# Interface mutations in an antibody Fv against an Anaeromicrobium spore coat protein

The target is a spore coat protein from Anaeromicrobium, possibly a single domain of it. The site is largely helical, with an adjoining loop.

Target sequence: MDHAYKNAKTQIMMYAFLDESRKKEELLINKIQLYVSFIKEKEVKSYLKQMIKTSREHINLCTDMMIKLNLE

Starting antibody Fv: VH: QVQLQQSGAELVKPGASVKLSCTPSGFTFTNYLIQWVKQRPEQGLEWIGRINFENGNAKYDPKFQGKATITADTSSNTAYLQLSSLTSEDTAVYYCASGDDSGGRAGSFAYWGQGTTVTVSS VL: DIEMTQSPSSLGVSVGEKVTMSCKSSQNLSQNPKSPGRLAWYQQKPGQSPKLLIYWASNRASGVPDRFTGTGSGTDFTLTISSVKAEDLAVYYCQQLLSARLTFGAGTKLELK

Computed backbone of the complex, before any changes:
């Protein structure tokens, strides 16, 4: 049980970081979606769409880490 | 290459208990979640519960509360499923499974053991 | 509790056919509106352990052929095999990974004609 409880402050900070990370990914997706329709360059547009896909997956990664760390 | 090695088949009497084991082989896992799944003959998959190896925290499907006890021994890198008060309904194949530490698959069942058959007969 | 409903329960096909099967959940499987649904697909061949095919609704697991495609979001999910091979004879299960109590669908059995 040592790893699960180093102190309550550490667990609160890990939860806050992971939850805030999910929110930051949401904001990034929203920003990219606003600008992608204005981008003419095919290569740049494709890259931005890939960034959206990666950001969507990062949200679930944060959730999986919270489950692993027993923070939910 | 990671494999989950499970203990051998069990033939047991009603009312008894049985303890099944699941040991990763190949090299030490960094994913700390081991899942247990029940499959009765010619039926679907039922999630029993899981354990976090690092902290010993277990979670159960309410259907298996009181029936199943999931534990782990970090020194032997082995998870255990104990089934109590066995009845014919407990006759099944029992699988252990684990997620992959990379790519957000910690909750999905990327690796499966070979299964342990438990037969409860009078 | 999240119920998972798979259809059809069984399906007969010929080699080379395109196959689709459905998995529906009683609740939206996206924890966050921007994230992929927390839904996995497994293949279980006769006499074998289940094998992970798809995680997060549409991501193929390592070593899974590209003829297997997961699609869908929210409550409605589909597994597609673009050109069935004889080796694809199996039962296919979906699983939700949203709630702490994990649940599987009842399975779709794929049979060759």
């Amino acid at each position: 049980m040592d790893h699960a409880y180093k102190n309550a402050k550490t667990q609160i900070m890990m939860y806050a970081f992971l939850d805030e990370s999910r929110k930051k990914e949401e904001l990034l997706i929203n920003k990219i979606q606003l600008y992608v329709s204005f981008i003419k360059e095919k290569e740049v547009k494709s890259y931005l769409k890939q960034m959206i896909k990666t950001s969507r997956e990062h949200i679930n990664l944060c959730t999986d880490m919270m489950i692993k760390l027993n923070l939910e | 290459q990671v494999q989950l090695q499970q203990s051998g088949a069990e033939l047991v009497k009603p009312g008894a208990s049985v303890k099944l084991s699941c040991t990763p082989s190949g090299f030490t896992f960094t994913n700390y979640l081991i899942q247990w799944v029940k499959q009765r003959p010619e039926q679907g998959l039922e999630w029993i519960g899981r354990i976090n190896f690092e902290n010993g925290n277990a979670k159960y499907d309410p259907k298996f509360q009181g029936k199943a006890t999931i534990t782990a021994d970090t020194s032997s890198n082995t998870a255990y499923l104990q089934l109590s008060s066995l009845t014919s309904e407990d006759t099944a194949v029992y699988y252990c499974a684990s997620g992959d530490d990379s790519g957000g698959r910690a909750g999905s069942f990327a690796y499966w053991g070979q299964g342990t058959t438990v037969t409860v007969s009078s | 509790d999240i119920e998972m409903t798979q259809s059809p329960s069984s399906l007969g096909v010929s080699v080379g056919e395109k196959v689709t099967m459905s998995c529906k959940s009683s609740q939206n499987l996206s924890q966050n509106p921007k994230s992929p649904g927390r839904l996995a697909w497994y293949q279980q061949k006769p006499g074998q352990s289940p094998k992970l095919l798809i995680y997060w609704a549409s991501n193929r697991a390592s070593g899974v052929p590209d003829r297997f495609t997961g699609t869908g979001s929210g409550t409605d999910f589909t597994l597609t095999i673009s050109s069935v091979k004889a080796e694809d004879l199996a039962v296919y299960y979906c699983q939700q990974l949203l709630s702490a109590r994990l649940t599987f669908g009842a399975g779709t059995k794929l049979e060759l004609k």

All structures and binding effects described here are computed, and none is measured in a laboratory. Numbering is sequential along each chain, and antibody residues are labelled heavy or light. The parent in each trial is the best design so far.

At the start, light CDR-L1 spans target residues from Arg22 to Asn30 and from Arg56 to Asp64. Light Trp56 lies against the latter stretch, while heavy Asn52 and heavy Asp101 engage target Lys68.

## CDR-L1 and the heavy-chain loops

In trial 1, light p.Gln31Arg/p.Lys34Arg makes predicted binding weaker. In the parent's CDR-L1, light Gln31 hydrogen-bonds to target Arg22 and Thr63, while light Lys34 rests on target Glu26 and Ile29 and bonds to Asn30 and Arg56. The variant cannot be placed reliably, so its contacts offer no explanation.

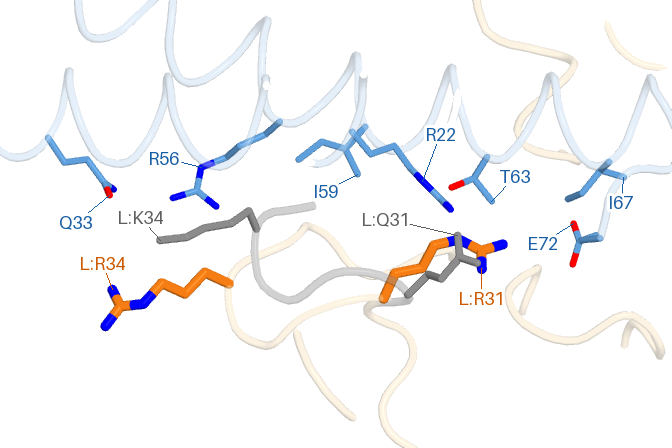
Light p.Gln31Arg/p.Lys34Arg is overlaid on the parent's pose, with old side chains gray, new ones orange and target residues, including Arg22, Gln33 and Thr63, blue. Dashes in these pictures mark polar contacts in a single prediction; the text goes by what most predictions agree on, which may be fewer bonds.

Trial 2 introduces heavy p.Ala58Thr/p.Gly104Tyr, and predicted affinity falls. Heavy Ala58 in CDR-H2 has no lasting target contact, and heavy Gly104 in CDR-H3 only grazes target Leu61 and Asp64. No dependable pose emerges; an aromatic ring may be hard to accommodate in this loop.

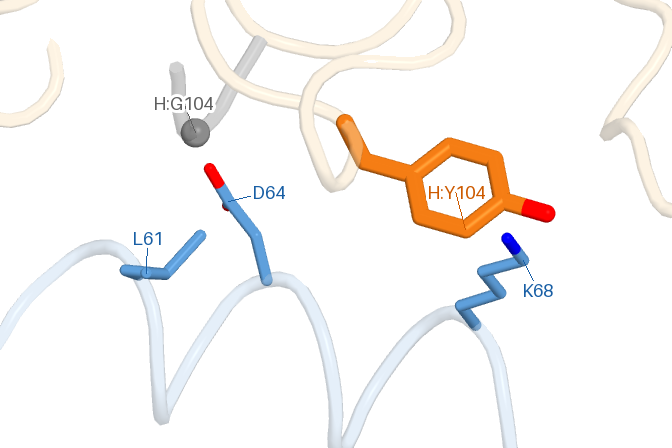
Heavy p.Gly104Tyr is overlaid on the parent's pose near target Leu61, Asp64 and Lys68.

Heavy p.Lys59His/light p.Ser35Tyr, in trial 3, is inferior by the score. Heavy Lys59 brushes target Asn70, and light Ser35 sits against target Ile59. Tyrosine could crowd the space that serine fills, although the variant's placement is uncertain.

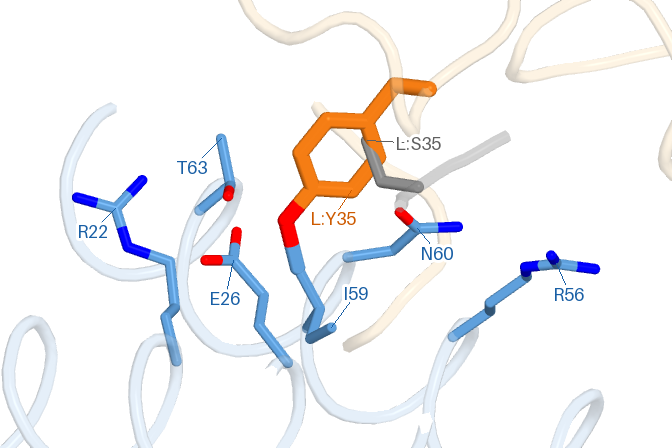
Light p.Ser35Tyr is shown with target residues including Arg56, Ile59 and Asn60.

With heavy p.Asn55Asp/light p.Ser35Glu in trial 4, predicted affinity decreases. Heavy Asn55 has only marginal contact with target Asn70. The variant has no trustworthy pose, but a carboxylate at light position 35 would plausibly be a poor neighbour for hydrophobic target Ile59.

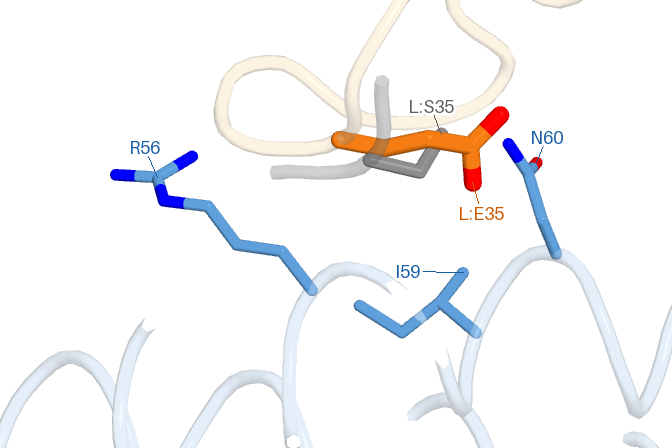
Light p.Ser35Glu is superimposed on the parent's pose beside target Arg56, Ile59 and Asn60.

Trial 5, heavy p.Glu54Ala/light p.Arg38Leu, is expected to give a weaker binder. Heavy Glu54 makes no persistent contact, whereas light Arg38 hydrogen-bonds to target Asn60, lies against Thr63 and forms a salt bridge with Asp64. Leucine cannot supply those polar interactions, a likely cost, though the new pose is unresolved.

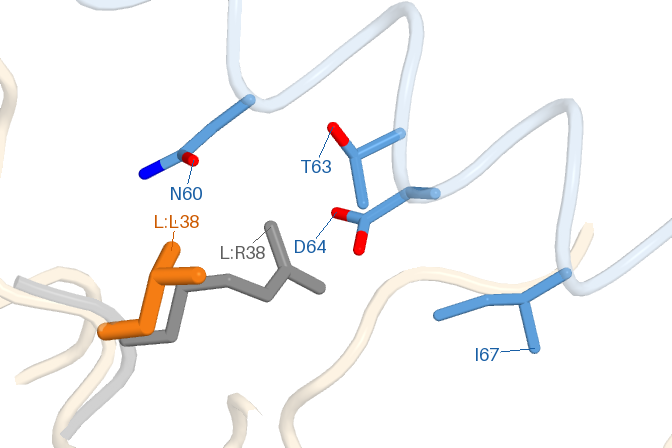
Light p.Arg38Leu is overlaid on the parent's pose near target Asn60, Thr63 and Asp64.

## Around target Asn60 and Asp64

Trial 6 makes heavy p.Ala106Leu/p.Gly107Pro, and predicted binding is weaker. In CDR-H3, heavy Ala106 rests on target Asp64, which heavy Gly107 just reaches. No reliable complex results. Leucine adds bulk, while proline restricts the backbone and removes its amide hydrogen; either might fit poorly beside the carboxylate.

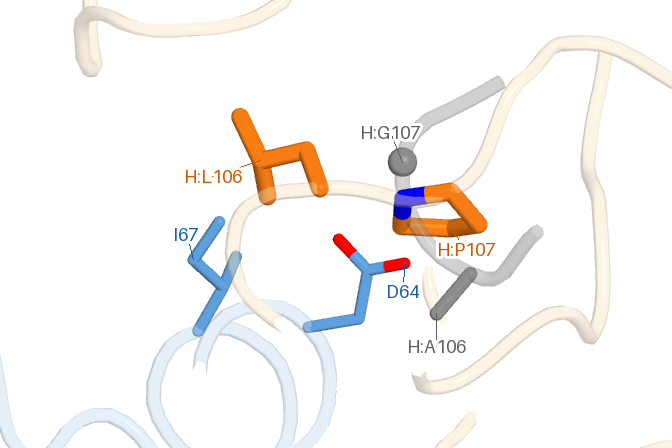
Heavy p.Ala106Leu/p.Gly107Pro is superimposed on the parent's pose beside target Asp64 and Ile67.

In trial 7, heavy p.Gly107Thr/light p.Pro36Leu, predicted affinity rises sharply. Heavy Thr107 hydrogen-bonds to target Asp64 through backbone and side chain and packs against Asp64 and Ile67. Threonine's hydroxyl and methyl groups seem suited to this mixed polar and nonpolar patch. Heavy Ala106 also gains a backbone bond to target Asp64.

Light Leu36 keeps proline's contacts with target Arg56, Glu57 and Asn60. Elsewhere, light Asn32 loses its packing against target Ile59, and light Arg38 loses a hydrogen bond to target Asn60. The new bonds may explain the gain, but neither mutation is tested alone. Both are carried forward.

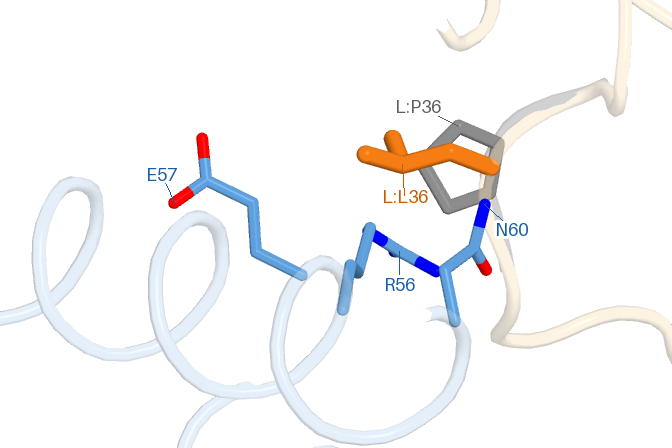
Light p.Pro36Leu is shown with target Arg56, Glu57 and Asn60.

Light p.Pro33Asn/p.Trp56Leu, in trial 8, is far inferior to this parent by the score. Light Pro33 skims target Arg56, while light Trp56 in CDR-L2 covers target Glu57, Asn60 and Leu61. The variant's pose is uncertain. Leucine probably cannot replace the broad indole surface, and losing proline may loosen CDR-L1.

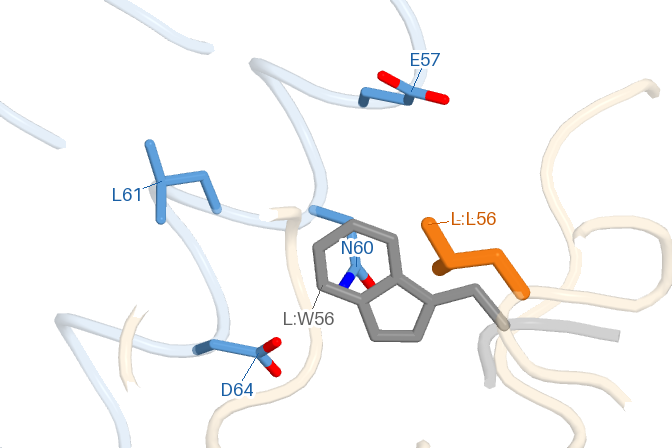
Light p.Trp56Leu appears beside target Glu57, Asn60, Leu61 and Asp64.

Trial 9 combines heavy p.Gly104Tyr/light p.Lys34Tyr, and predicted binding is much weaker. Light Lys34 lies along target Glu26 and Ile29 and hydrogen-bonds to Asn30 and Gln33, which a rigid ring may struggle to reproduce. Heavy Tyr104 again replaces a glycine with little target contact and may share responsibility. The variant has no convincing placement.

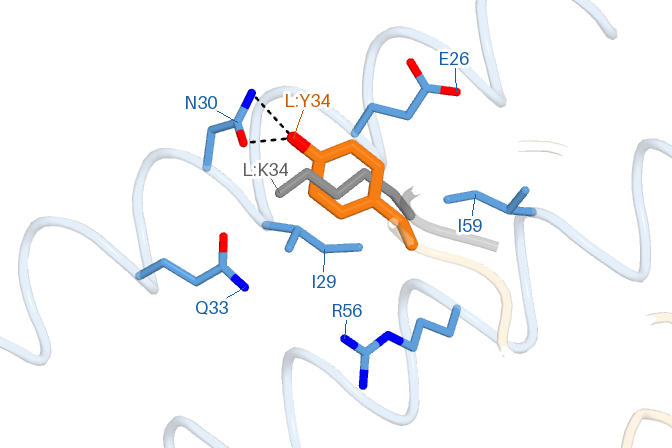
Light p.Lys34Tyr is drawn with target residues including Glu26, Ile29, Asn30 and Gln33.

With heavy p.Asp101Asn/p.Gly104Gln in trial 10, predicted affinity is essentially unchanged, and the parent is retained. Neutral heavy Asn101 gives up the salt bridge and packing with target Lys68, but the backbone of heavy Gly103 gains a hydrogen bond to that lysine, perhaps compensating. Heavy Gln104, like glycine, scarcely reaches target Leu61 and Asp64.

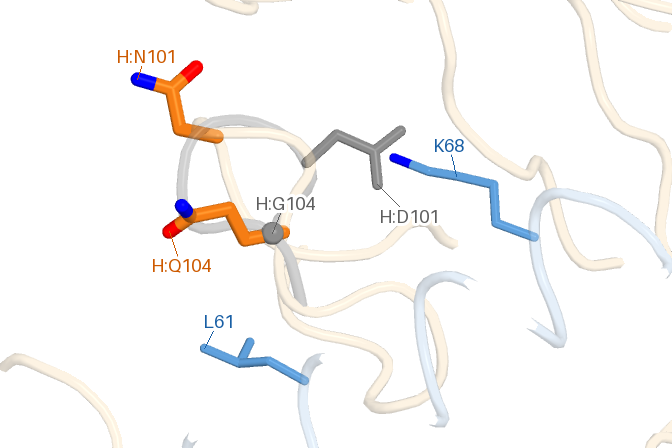
Heavy p.Asp101Asn/p.Gly104Gln is shown with target Leu61 and Lys68.

In trial 11, light p.Arg38Tyr/p.Asn59Glu, predicted affinity falls steeply. Tyrosine cannot keep the salt bridge between light Arg38 and target Asp64. Light Asn59 hydrogen-bonds to target Glu57, so glutamate there could introduce repulsion. Without a reliable pose, both explanations remain inferences.

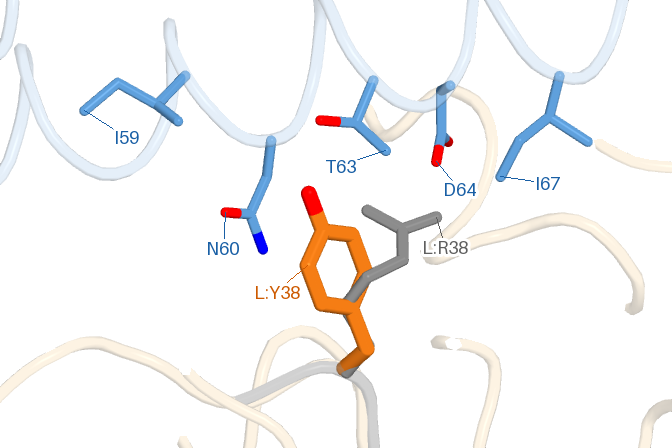
Light p.Arg38Tyr is overlaid on the parent's pose near target Asn60, Thr63 and Asp64.

## CDR-L1 and the rim of the site

Trial 12, light p.Ser30Gln/p.Lys34Arg, is expected to give a stronger binder, and both mutations enter the parent. Light position 30 has no stable target contact before or after. Light Arg34, long and cationic like lysine, preserves packing against target Glu26 and Ile29 and bonds to Asn30 and Arg56, but lacks the bond to Gln33. These contacts do not explain the improvement.

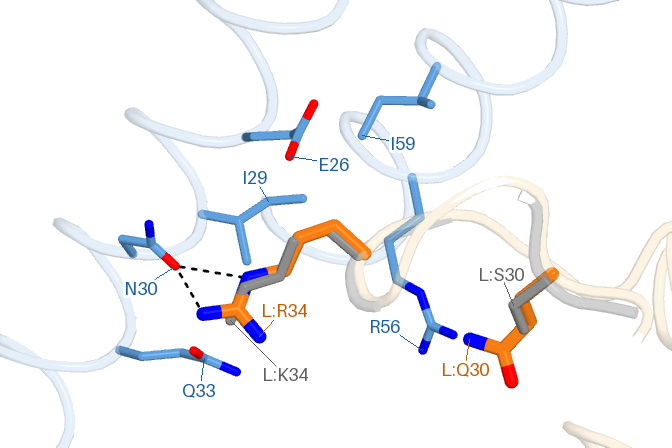
Light p.Ser30Gln/p.Lys34Arg appears with target residues including Glu26, Ile29, Asn30 and Arg56.

For heavy p.Arg50Tyr/light p.Gln31Leu in trial 13, predicted affinity decreases greatly. Heavy Arg50 only grazes target Ile67, while light Gln31 makes a hydrogen bond to target Arg22 that a leucine side chain cannot form. That loss may matter, but the pose is unresolved and either mutation could be responsible.

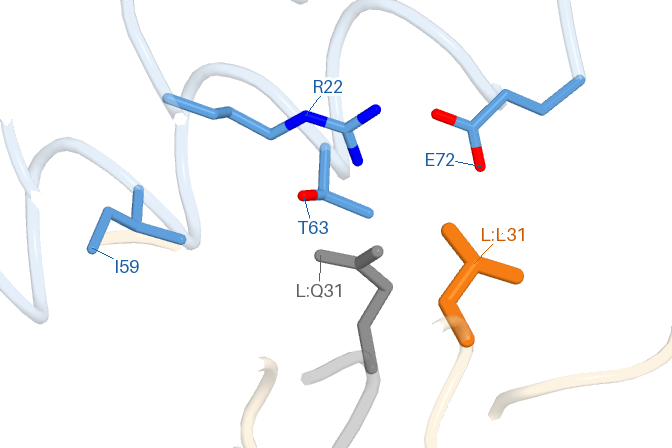
Light p.Gln31Leu is shown with target Arg22, Ile59, Thr63 and Glu72.

Light p.Gln31Arg/p.Asn59Gln, in trial 14, is superior by the score and becomes the parent. Light Arg31 trades the hydrogen bond to target Arg22 for a salt bridge with Glu72, which may outweigh the like charge of nearby Arg22. Light Gln59 loses the hydrogen bond to target Glu57 and now just brushes it. Light Asn32 regains packing against target Ile59, and light Arg34 adds a backbone bond to target Glu26. The same two arginines are unfavorable in trial 1, suggesting that their effect depends on the other mutations present.

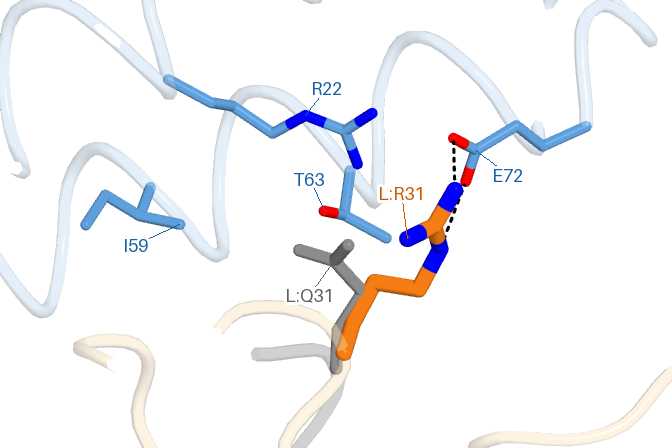
Light p.Gln31Arg is drawn with target Arg22, Ile59, Thr63 and Glu72.

Trial 15 introduces heavy p.Asn31Asp/light p.Ser35Gln, and predicted binding is weaker. Heavy Asp31 in CDR-H1 forms a new salt bridge with target Lys68, and light Gln35 keeps serine's contacts with target Arg56 and Ile59. However, light Asn32 exchanges packing against target Ile59 for a hydrogen bond to Glu26, light Arg34 loses its backbone bond to target Glu26, and light Arg38 leaves target Thr63. The larger glutamine may disturb CDR-L1 enough to offset the added bridge.

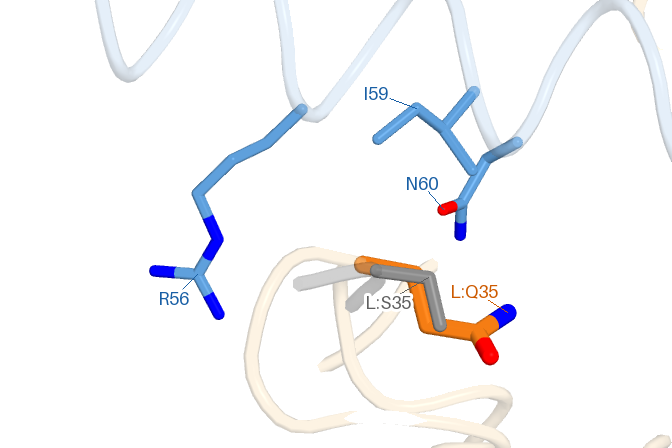
Light p.Ser35Gln is shown with target Arg56, Ile59 and Asn60.

## The whole interface

The best design comes from trial 14 and is far superior to the start by the score, with a confidently predicted interface. It carries heavy p.Gly107Thr and light p.Ser30Gln/p.Gln31Arg/p.Lys34Arg/p.Pro36Leu/p.Asn59Gln.

Final sequence: VH: QVQLQQSGAELVKPGASVKLSCTPSGFTFTNYLIQWVKQRPEQGLEWIGRINFENGNAKYDPKFQGKATITADTSSNTAYLQLSSLTSEDTAVYYCASGDDSGGRATSFAYWGQGTTVTVSS VL: DIEMTQSPSSLGVSVGEKVTMSCKSSQNLQRNPRSLGRLAWYQQKPGQSPKLLIYWASQRASGVPDRFTGTGSGTDFTLTISSVKAEDLAVYYCQQLLSARLTFGAGTKLELK

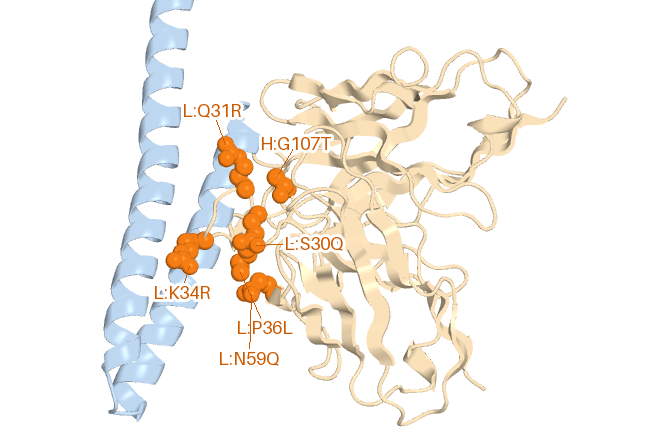
The final complex shows the target in pale blue and the binder in pale orange, with side chains that differ from the start as orange spheres.

The predictions favor a binder that surrounds target Asp64 with a positive charge from light Arg38, a small hydroxyl-bearing side chain at heavy 107, and backbone hydrogen bonds from heavy 106 and 107. Along the same helix, they favor a broad aromatic at light 56, leucine at light 36 and a small serine at light 35. Long cationic side chains suit light 34, across target Glu26 and Ile29, and light 31, near target Glu72, at least alongside the other retained mutations. Salt bridges to target Lys68 appear less decisive.

The predictions disfavor uncharged replacements at light 38, larger residues at light 35, leucine at light 31 or 56, tyrosine at light 34 or heavy 104, and leucine with proline at heavy 106 and 107. Because every trial changes two residues, each single-position preference remains an inference.